Scientist: How does a minibinder grip a site built mostly from strands, where backbone groups need hydrogen-bond partners and aromatic side chains lie among charged ones? The target is the immunity protein Imm1 from Pseudonocardiaceae.

Target sequence: MGDIRIRSWHGQKADSEVVEGASESQLRDAIDALDNKVTTEVTVDQADGSYLSIGGGAGRYHVSYGNSEDEYFTLQDESRSGGEEKLVTGGQLGVFDAASVVGKSLAVRAAATFLESGRLDDSLTWKES

Starting binder: LNYERMLRRFPNLFFDNFEEFEDFASEFGDFRKKLRSLKGAEKLYEDKNVTLEATLKGDEITATLTIKSGGNRMIYTKTVKKSELQ

In silico complex, binder last:
């Protein structure tokens, strides 16, 4: 069971909400709160130091994974290949390859698997950084 | 964390406030000293993956950090008043 952190930016300062031992329902609510403006980061943390970070919102998300062994992956939707997309992640503007921007169903699916298992969903496409 | 490790984490690198941004920017030199002596627009640091720039207009300094990695880039913008630097 992992913890989730929901972060909102007011000017240059972040406010955080933490849900310890979060349920899948709480995770879905947190992802629903992402608005690509003020609330732009949801992080799922596992006790082993691995994490999944979800940024953006309002239908477009950037999902990234990291662990204590310095392995980093980004969720892909190759149907969106070609060009760049701008999202607000972690209170900052990001410019991402279009394939690195996913819809809500993929973001929730990846996050729910990671919350439950601490693992990446092998049926999804991940690109190593 | 060394420079290369930080670059690999850059999509998950964010700053809750100006102090965190300054701590990170200080990895690229004496950031606070450079801001105190800032007179106009200056590129404080640059390599192929990282650009740190600052602009003084009146008493307001705008610092912009751009990090590129893996085909993506993040643009971090923070402001501080020059008169409030120590």

Colleague: Initially, the binder's fourth strand pairs with the target's backbone at Leu93 and Val95, while its first helix and a loop add side-chain contacts. Every structure here is computed, and each effect on binding is a judgment from the modelled interface, not a measurement.

Scientist: Mutated residues are always the binder's, and their partners the target's. What does p.Arg8Val+p.Arg73Asn+p.Thr77Met do? Arg8 lies against Tyr72, Arg73 forms a salt bridge with Glu84 and pairs with Val95, and Thr77's backbone hydrogen-bonds to Gln92.

Colleague: Predicted affinity decreases sharply. No reliable pose emerges, so the cause is unclear, and we keep the starting binder.

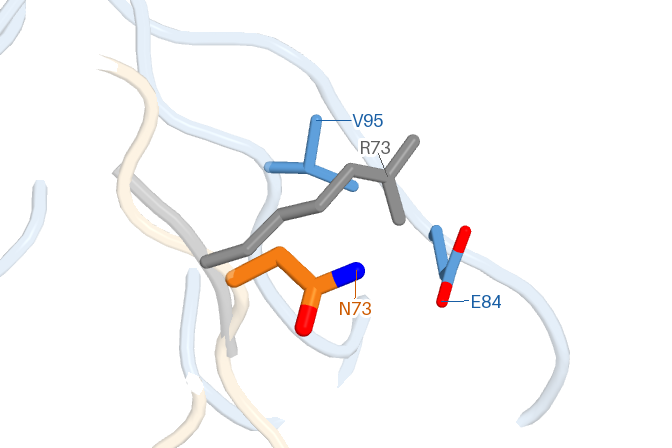
Binder p.Arg73Asn near target Glu84 and Val95, with the old side chain gray, the new one orange and target residues blue. Each close-up shows one of several predicted models, with close polar atoms joined by dashes; the text goes by what most predictions agree on, which may be fewer bonds.

Scientist: And p.Asn12Phe+p.Tyr76Phe? Helix residue Asn12 hydrogen-bonds to Tyr51 and Ser64, and strand residue Tyr76 rests on Gln92.

Colleague: It ranks about the same and is not adopted. Phe12 trades those hydrogen bonds for contact with Ser53 and Ser64, while Phe76 still meets Gln92. Gains and losses may cancel.

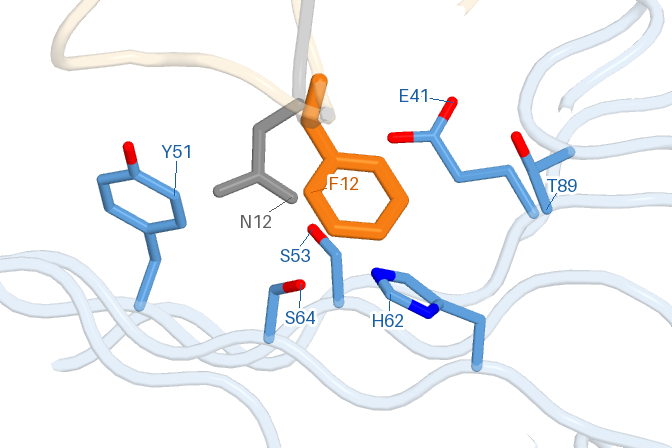
Binder p.Asn12Phe among target Tyr51, Ser53 and Ser64.

Scientist: What about p.Arg73His+p.Lys78Gln+p.Thr79Leu, along the strand? Arg73 bridges to Glu84, Lys78 touches Gln12, and Thr79's backbone bonds to Gln12.

Colleague: This is expected to be a weaker binder. Its placement is too uncertain to blame any one mutation.

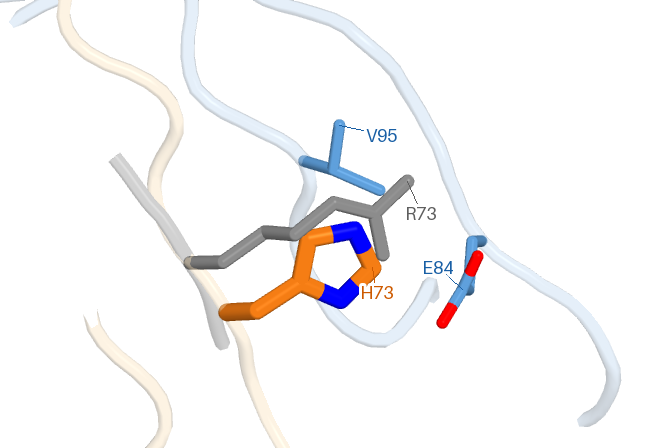
Binder p.Arg73His near target Glu84 and Val95.

Scientist: Take p.Phe15His+p.Arg73His. Phe15, in the loop, only grazes Trp9 and Gln12, while Arg73 meets Glu84 and Val95.

Colleague: That ranks far worse, again without a trustworthy pose. Phe15 might support the binder's own loop, but its effect cannot be separated from His73's.

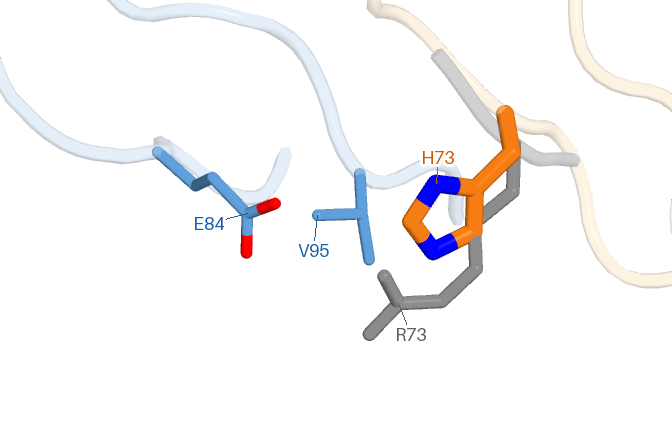
Binder p.Arg73His with target Glu84 and Val95.

Scientist: How does p.Asp16Tyr+p.Lys78Tyr fare? Loop residue Asp16 has a salt bridge to Arg7 and a backbone bond to Ala14; Lys78 leans on Gln12.

Colleague: Predicted affinity increases greatly, and this becomes the working design. Tyr16 keeps the backbone bond, hydrogen-bonds to Arg7 and Glu41, and nestles against Trp9. Tyr78 stays on Gln12 and hydrogen-bonds to Gln92. Both rings plausibly help by covering surface while offering a polar hydroxyl.

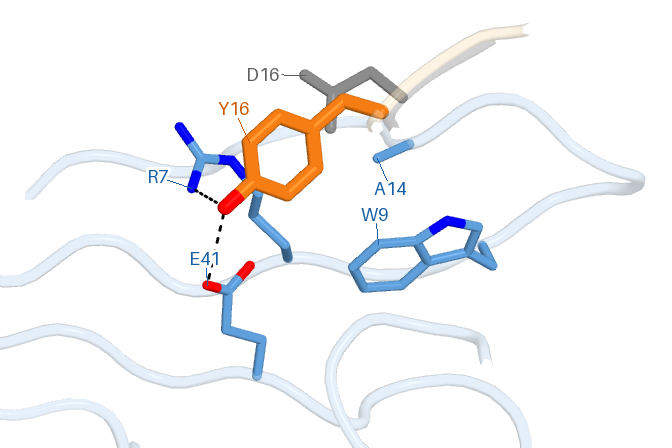
Binder p.Asp16Tyr among target Arg7, Trp9, Ala14 and Glu41.

Scientist: Then p.Phe14Arg+p.Gly71Leu, both in loops? Phe14 covers Glu41, Thr89 and Gly90, while Gly71 scarcely reaches Val95 and Asp97.

Colleague: The pair is predicted to strengthen binding, so both are carried forward. Arg14 forms a salt bridge with Glu41 and a hydrogen bond with Ser53, and Leu71 rests against Asp97. A positive charge probably suits that carboxylate better than a nonpolar ring, though leucine may contribute too.

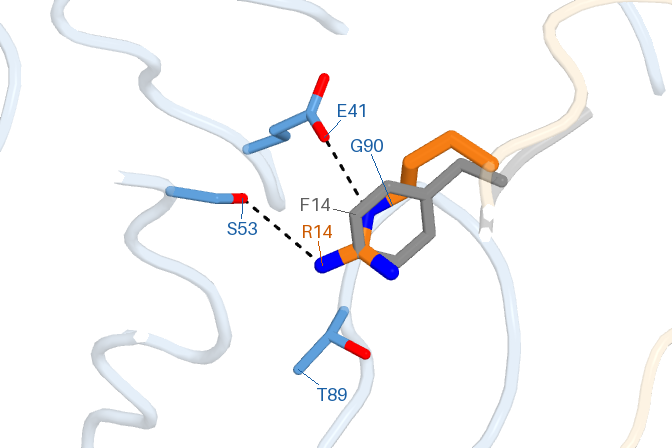
Binder p.Phe14Arg beside target Glu41, Ser53, Thr89 and Gly90.

Scientist: What of p.Tyr16Glu+p.Arg73Lys? Tyr16 spans Arg7, Trp9, Ala14 and Glu41, and Arg73 reaches Glu84.

Colleague: It is expected to be a much weaker binder. Glu16 makes a salt bridge with Arg7 but gives up Trp9 and Glu41; Lys73 keeps the backbone pairing but loses Glu84. Charge pairing at 16 seems a poor substitute for the ring, although the effects are mixed together.

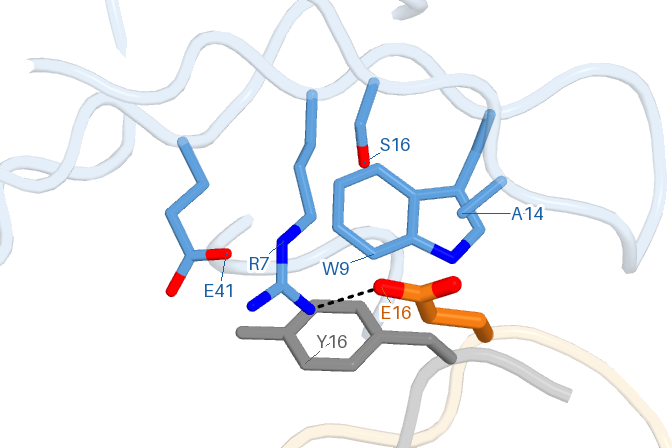
Binder p.Tyr16Glu near target Arg7, Trp9, Ala14 and Glu41.

Scientist: Consider p.Arg14Met+p.Leu71Val+p.Thr79Val. Arg14 engages Glu41 and Ser53, Leu71 touches Asp97, and Thr79 now bonds to Gln12 through both backbone and side chain.

Colleague: Predicted affinity decreases. Met14 meets only Thr89 and Gly90, Val71 still touches Asp97, and Val79 retains just the backbone bond. The missing polar interactions are a likely cause.

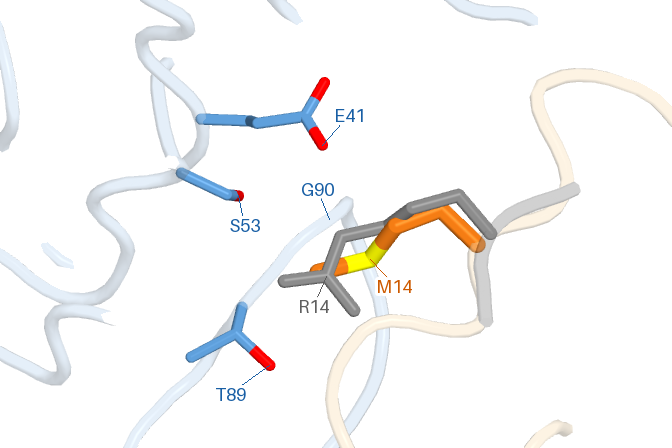
Binder p.Arg14Met near target Glu41, Ser53, Thr89 and Gly90.

Scientist: And p.Asn12Leu+p.Met74Trp? Asn12 bonds to Tyr51 and Ser64, while strand residue Met74 lies across Gln92, Leu93, Gly94 and Phe96.

Colleague: These are predicted to weaken binding substantially. Leu12 touches Tyr51, Ser64 and Tyr72 without hydrogen bonding, and Trp74 reaches only Phe96. Since Phe12 gave up the same bonds with little net change, I suspect the rigid tryptophan fits where methionine lay less well.

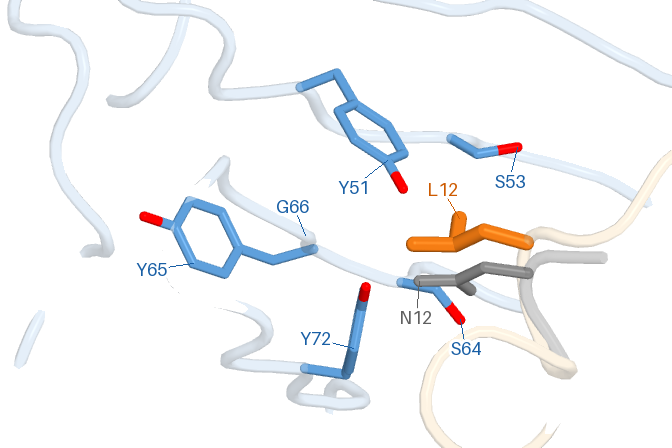
Binder p.Asn12Leu among target Tyr51, Ser64 and Tyr72.

Scientist: What happens with p.Phe15Tyr+p.Tyr16Thr? Phe15 just brushes Trp9, and Tyr16 contacts Arg7, Trp9, Ala14 and Glu41.

Colleague: The variant ranks much worse and cannot be placed reliably. Threonine is presumably too short to replace the ring, though Tyr15 could also matter.

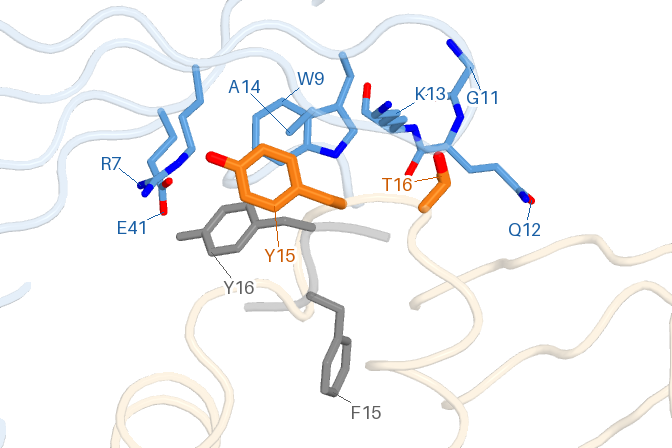
Binder p.Phe15Tyr+p.Tyr16Thr, laid onto the earlier design's pose, near target Arg7, Trp9 and Glu41.

Scientist: How about p.Asn72Asp+p.Arg73Pro? Strand residue Asn72 touches Phe96 and bonds to Asp97's backbone; Arg73 pairs with Val95 and bridges to Glu84.

Colleague: Predicted affinity decreases steeply, with no dependable pose. Proline lacks the backbone NH used in strand pairing, and Asp72 would bring negative charge near Asp97. Either could be responsible.

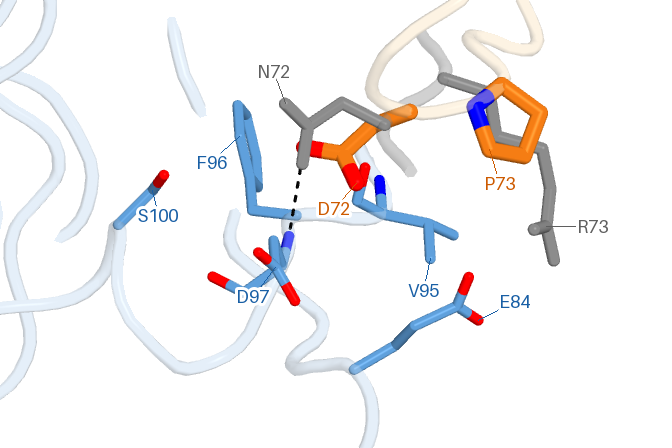
Binder p.Asn72Asp+p.Arg73Pro near target Glu84, Val95, Phe96 and Asp97.

Scientist: Next is p.Arg14Thr+p.Thr79Ala. Arg14 holds Glu41 and Ser53, and Thr79 bonds to Gln12.

Colleague: It ranks worse. Thr14 touches Trp9 and hydrogen-bonds to Glu41, but the salt bridge and Ser53 bond disappear. Ala79 keeps only its backbone bond. As in the Met14 step, both positions lose polar contacts, so either may explain it.

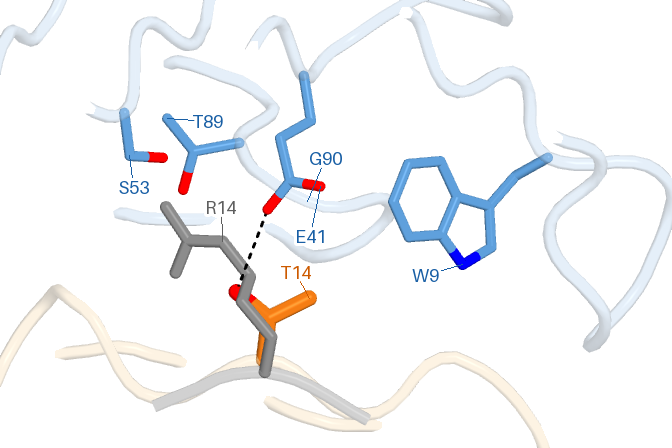
Binder p.Arg14Thr beside target Trp9, Glu41 and Ser53.

Scientist: And p.Arg9Glu+p.Arg14Ile+p.Ile75Pro? Helix residue Arg9 lies on Tyr72, Arg14 bridges to Glu41, and Ile75 pairs with Leu93's backbone.

Colleague: A far weaker binder is expected, and its pose is unresolved. Proline could disrupt the strand pairing, while the other mutations remove positive charge facing a target with several nearby carboxylates.

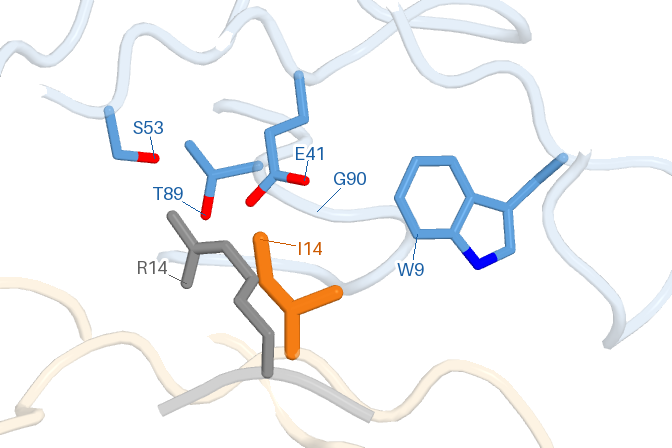
Binder p.Arg14Ile, laid onto the earlier design's pose, near target Trp9, Glu41 and Ser53.

Scientist: What does p.Asn72Met+p.Tyr76Leu do? Asn72 meets Phe96 and Asp97's backbone, and Tyr76 rests on Gln92.

Colleague: It is predicted to weaken binding greatly. Met72 keeps Phe96 but loses the hydrogen bond, while Leu76 still touches Gln92. Binder Met74 and Ile75 also lose side-chain contact with Leu93, suggesting that the strand sits less snugly.

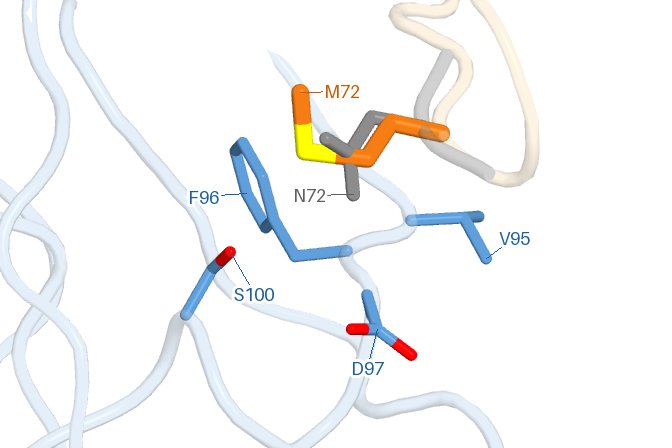
Binder p.Asn72Met beside target Phe96 and Asp97.

Scientist: What about p.Tyr76Phe alone, removing the hydroxyl from the ring against Gln92?

Colleague: Predicted affinity increases, and Phe76 joins the working design. It still touches Gln92. Elsewhere, binder Arg5 and Arg8 gain contact with target Asp70 and Ser129, while binder Tyr16 loosens against Glu41. The local contacts do not explain the gain. Its earlier neutral showing came with Phe12, in a different background.

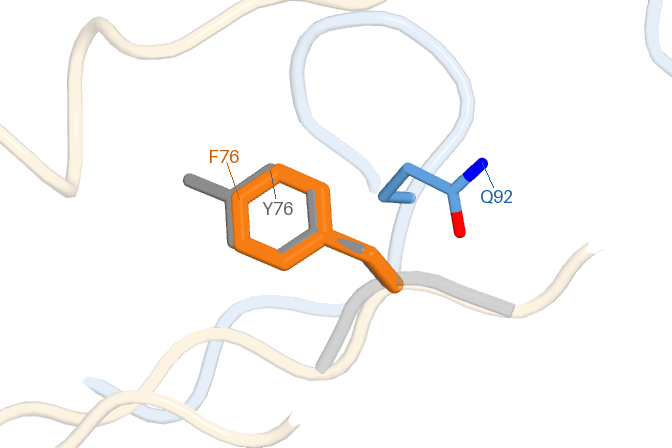
Binder p.Tyr76Phe against target Gln92.

Scientist: Then p.Leu71Gly+p.Arg73Lys? Leu71 lies against Asp97, and Arg73 engages Glu84 and Val95.

Colleague: That is expected to be a weaker binder. Gly71 only skims the surface, and Lys73 pairs with Val95 but misses Glu84. Lost contact or a floppier loop could account for it.

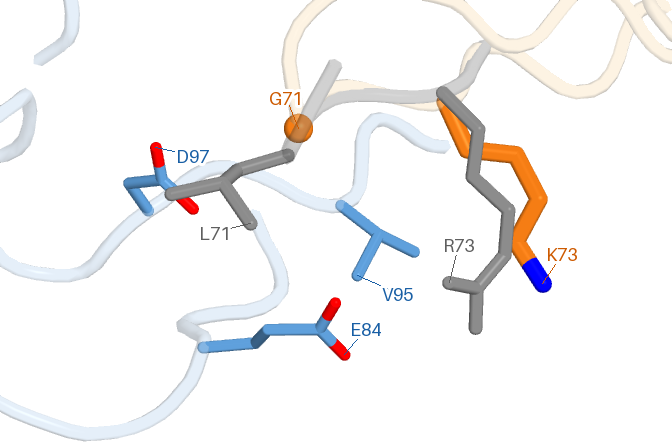
Binder p.Leu71Gly+p.Arg73Lys near target Glu84, Val95 and Asp97.

Scientist: And p.Arg8Asn+p.Arg9Val+p.Asn72Ser? Both arginines touch target Tyr72, with Arg8 also reaching Ser129 and Asp70's backbone. Asn72 contacts Phe96 and Asp97.

Colleague: It ranks worse. Ser72 preserves asparagine's contacts, and Asn8 and Val9 still touch the tyrosine, but Asn8 loses Asp70 and Ser129. That points tentatively to the shorter, uncharged helix residues.

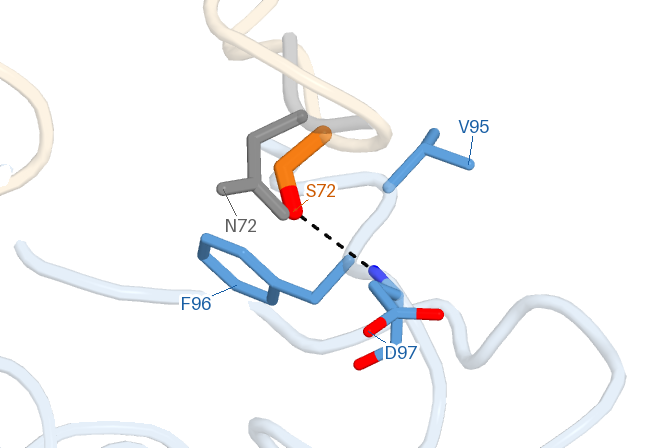
Binder p.Asn72Ser beside target Phe96 and Asp97.

Scientist: How does p.Pro11Leu+p.Arg73Val+p.Ile75Phe fare? Helix residue Pro11 hardly reaches His62, Thr89 and Phe96. Arg73 bridges to Glu84 and pairs with Val95; Ile75 pairs with and touches Leu93.

Colleague: The combination is predicted to strengthen binding and is kept. Leu11 settles against His62 and Phe96, Phe75 maintains the Leu93 contacts, and Val73 keeps the backbone pairing without the salt bridge. That bridge is therefore dispensable here. Leucine's added contact and valine's preference for strands may both help, but no mutation is isolated.

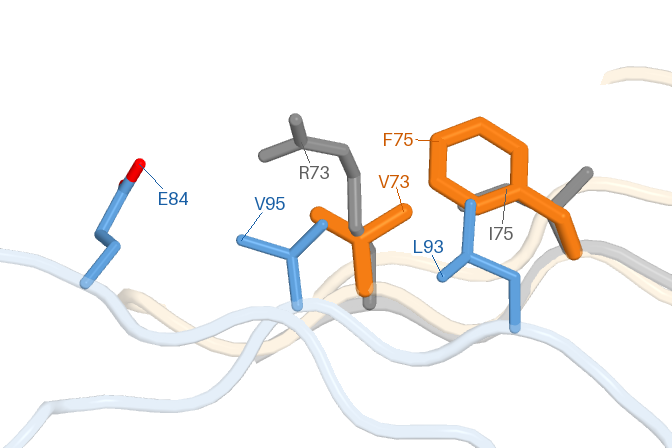
Binder p.Arg73Val+p.Ile75Phe near target Glu84, Leu93 and Val95.

Scientist: Which design is best overall?

Colleague: That last one, which ranks far better than the start and has a confidently predicted interface. It carries p.Pro11Leu+p.Phe14Arg+p.Asp16Tyr+p.Gly71Leu+p.Arg73Val+p.Ile75Phe+p.Tyr76Phe+p.Lys78Tyr.

Final binder: LNYERMLRRFLNLRFYNFEEFEDFASEFGDFRKKLRSLKGAEKLYEDKNVTLEATLKGDEITATLTIKSGLNVMFFTYTVKKSELQ

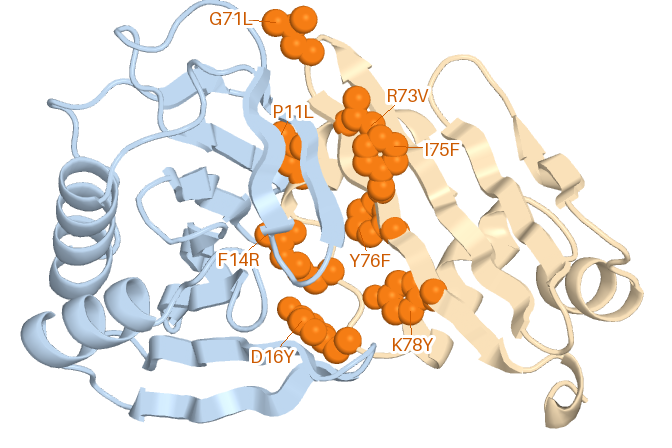
The final complex, with the target pale blue, the binder pale orange and side chains that differ from the start as orange spheres.

Scientist: So what does this target want from a binder?

Colleague: The predictions favor an unbroken strand whose positions 73 and 75 pair with target Val95 and Leu93. Along it, they favor a small hydrogen-bonding residue at 72, flexible methionine at 74, phenylalanine at 76, and hydroxyl-bearing Tyr78 and Thr79 facing target Gln92 and Gln12.

In the loop, they favor Arg14 for target Glu41 and Ser53, and Tyr16 for target Arg7, Trp9 and Glu41. Leucines at 11 and 71 add contact, and the helix arginines seem worth keeping near target Asp70 and Tyr72.

They argue against proline in the pairing strand, tryptophan at 74, and dropping the ring at 16 or the charge at 14. Most of these preferences are inferred from combined mutations; only p.Tyr76Phe stands alone.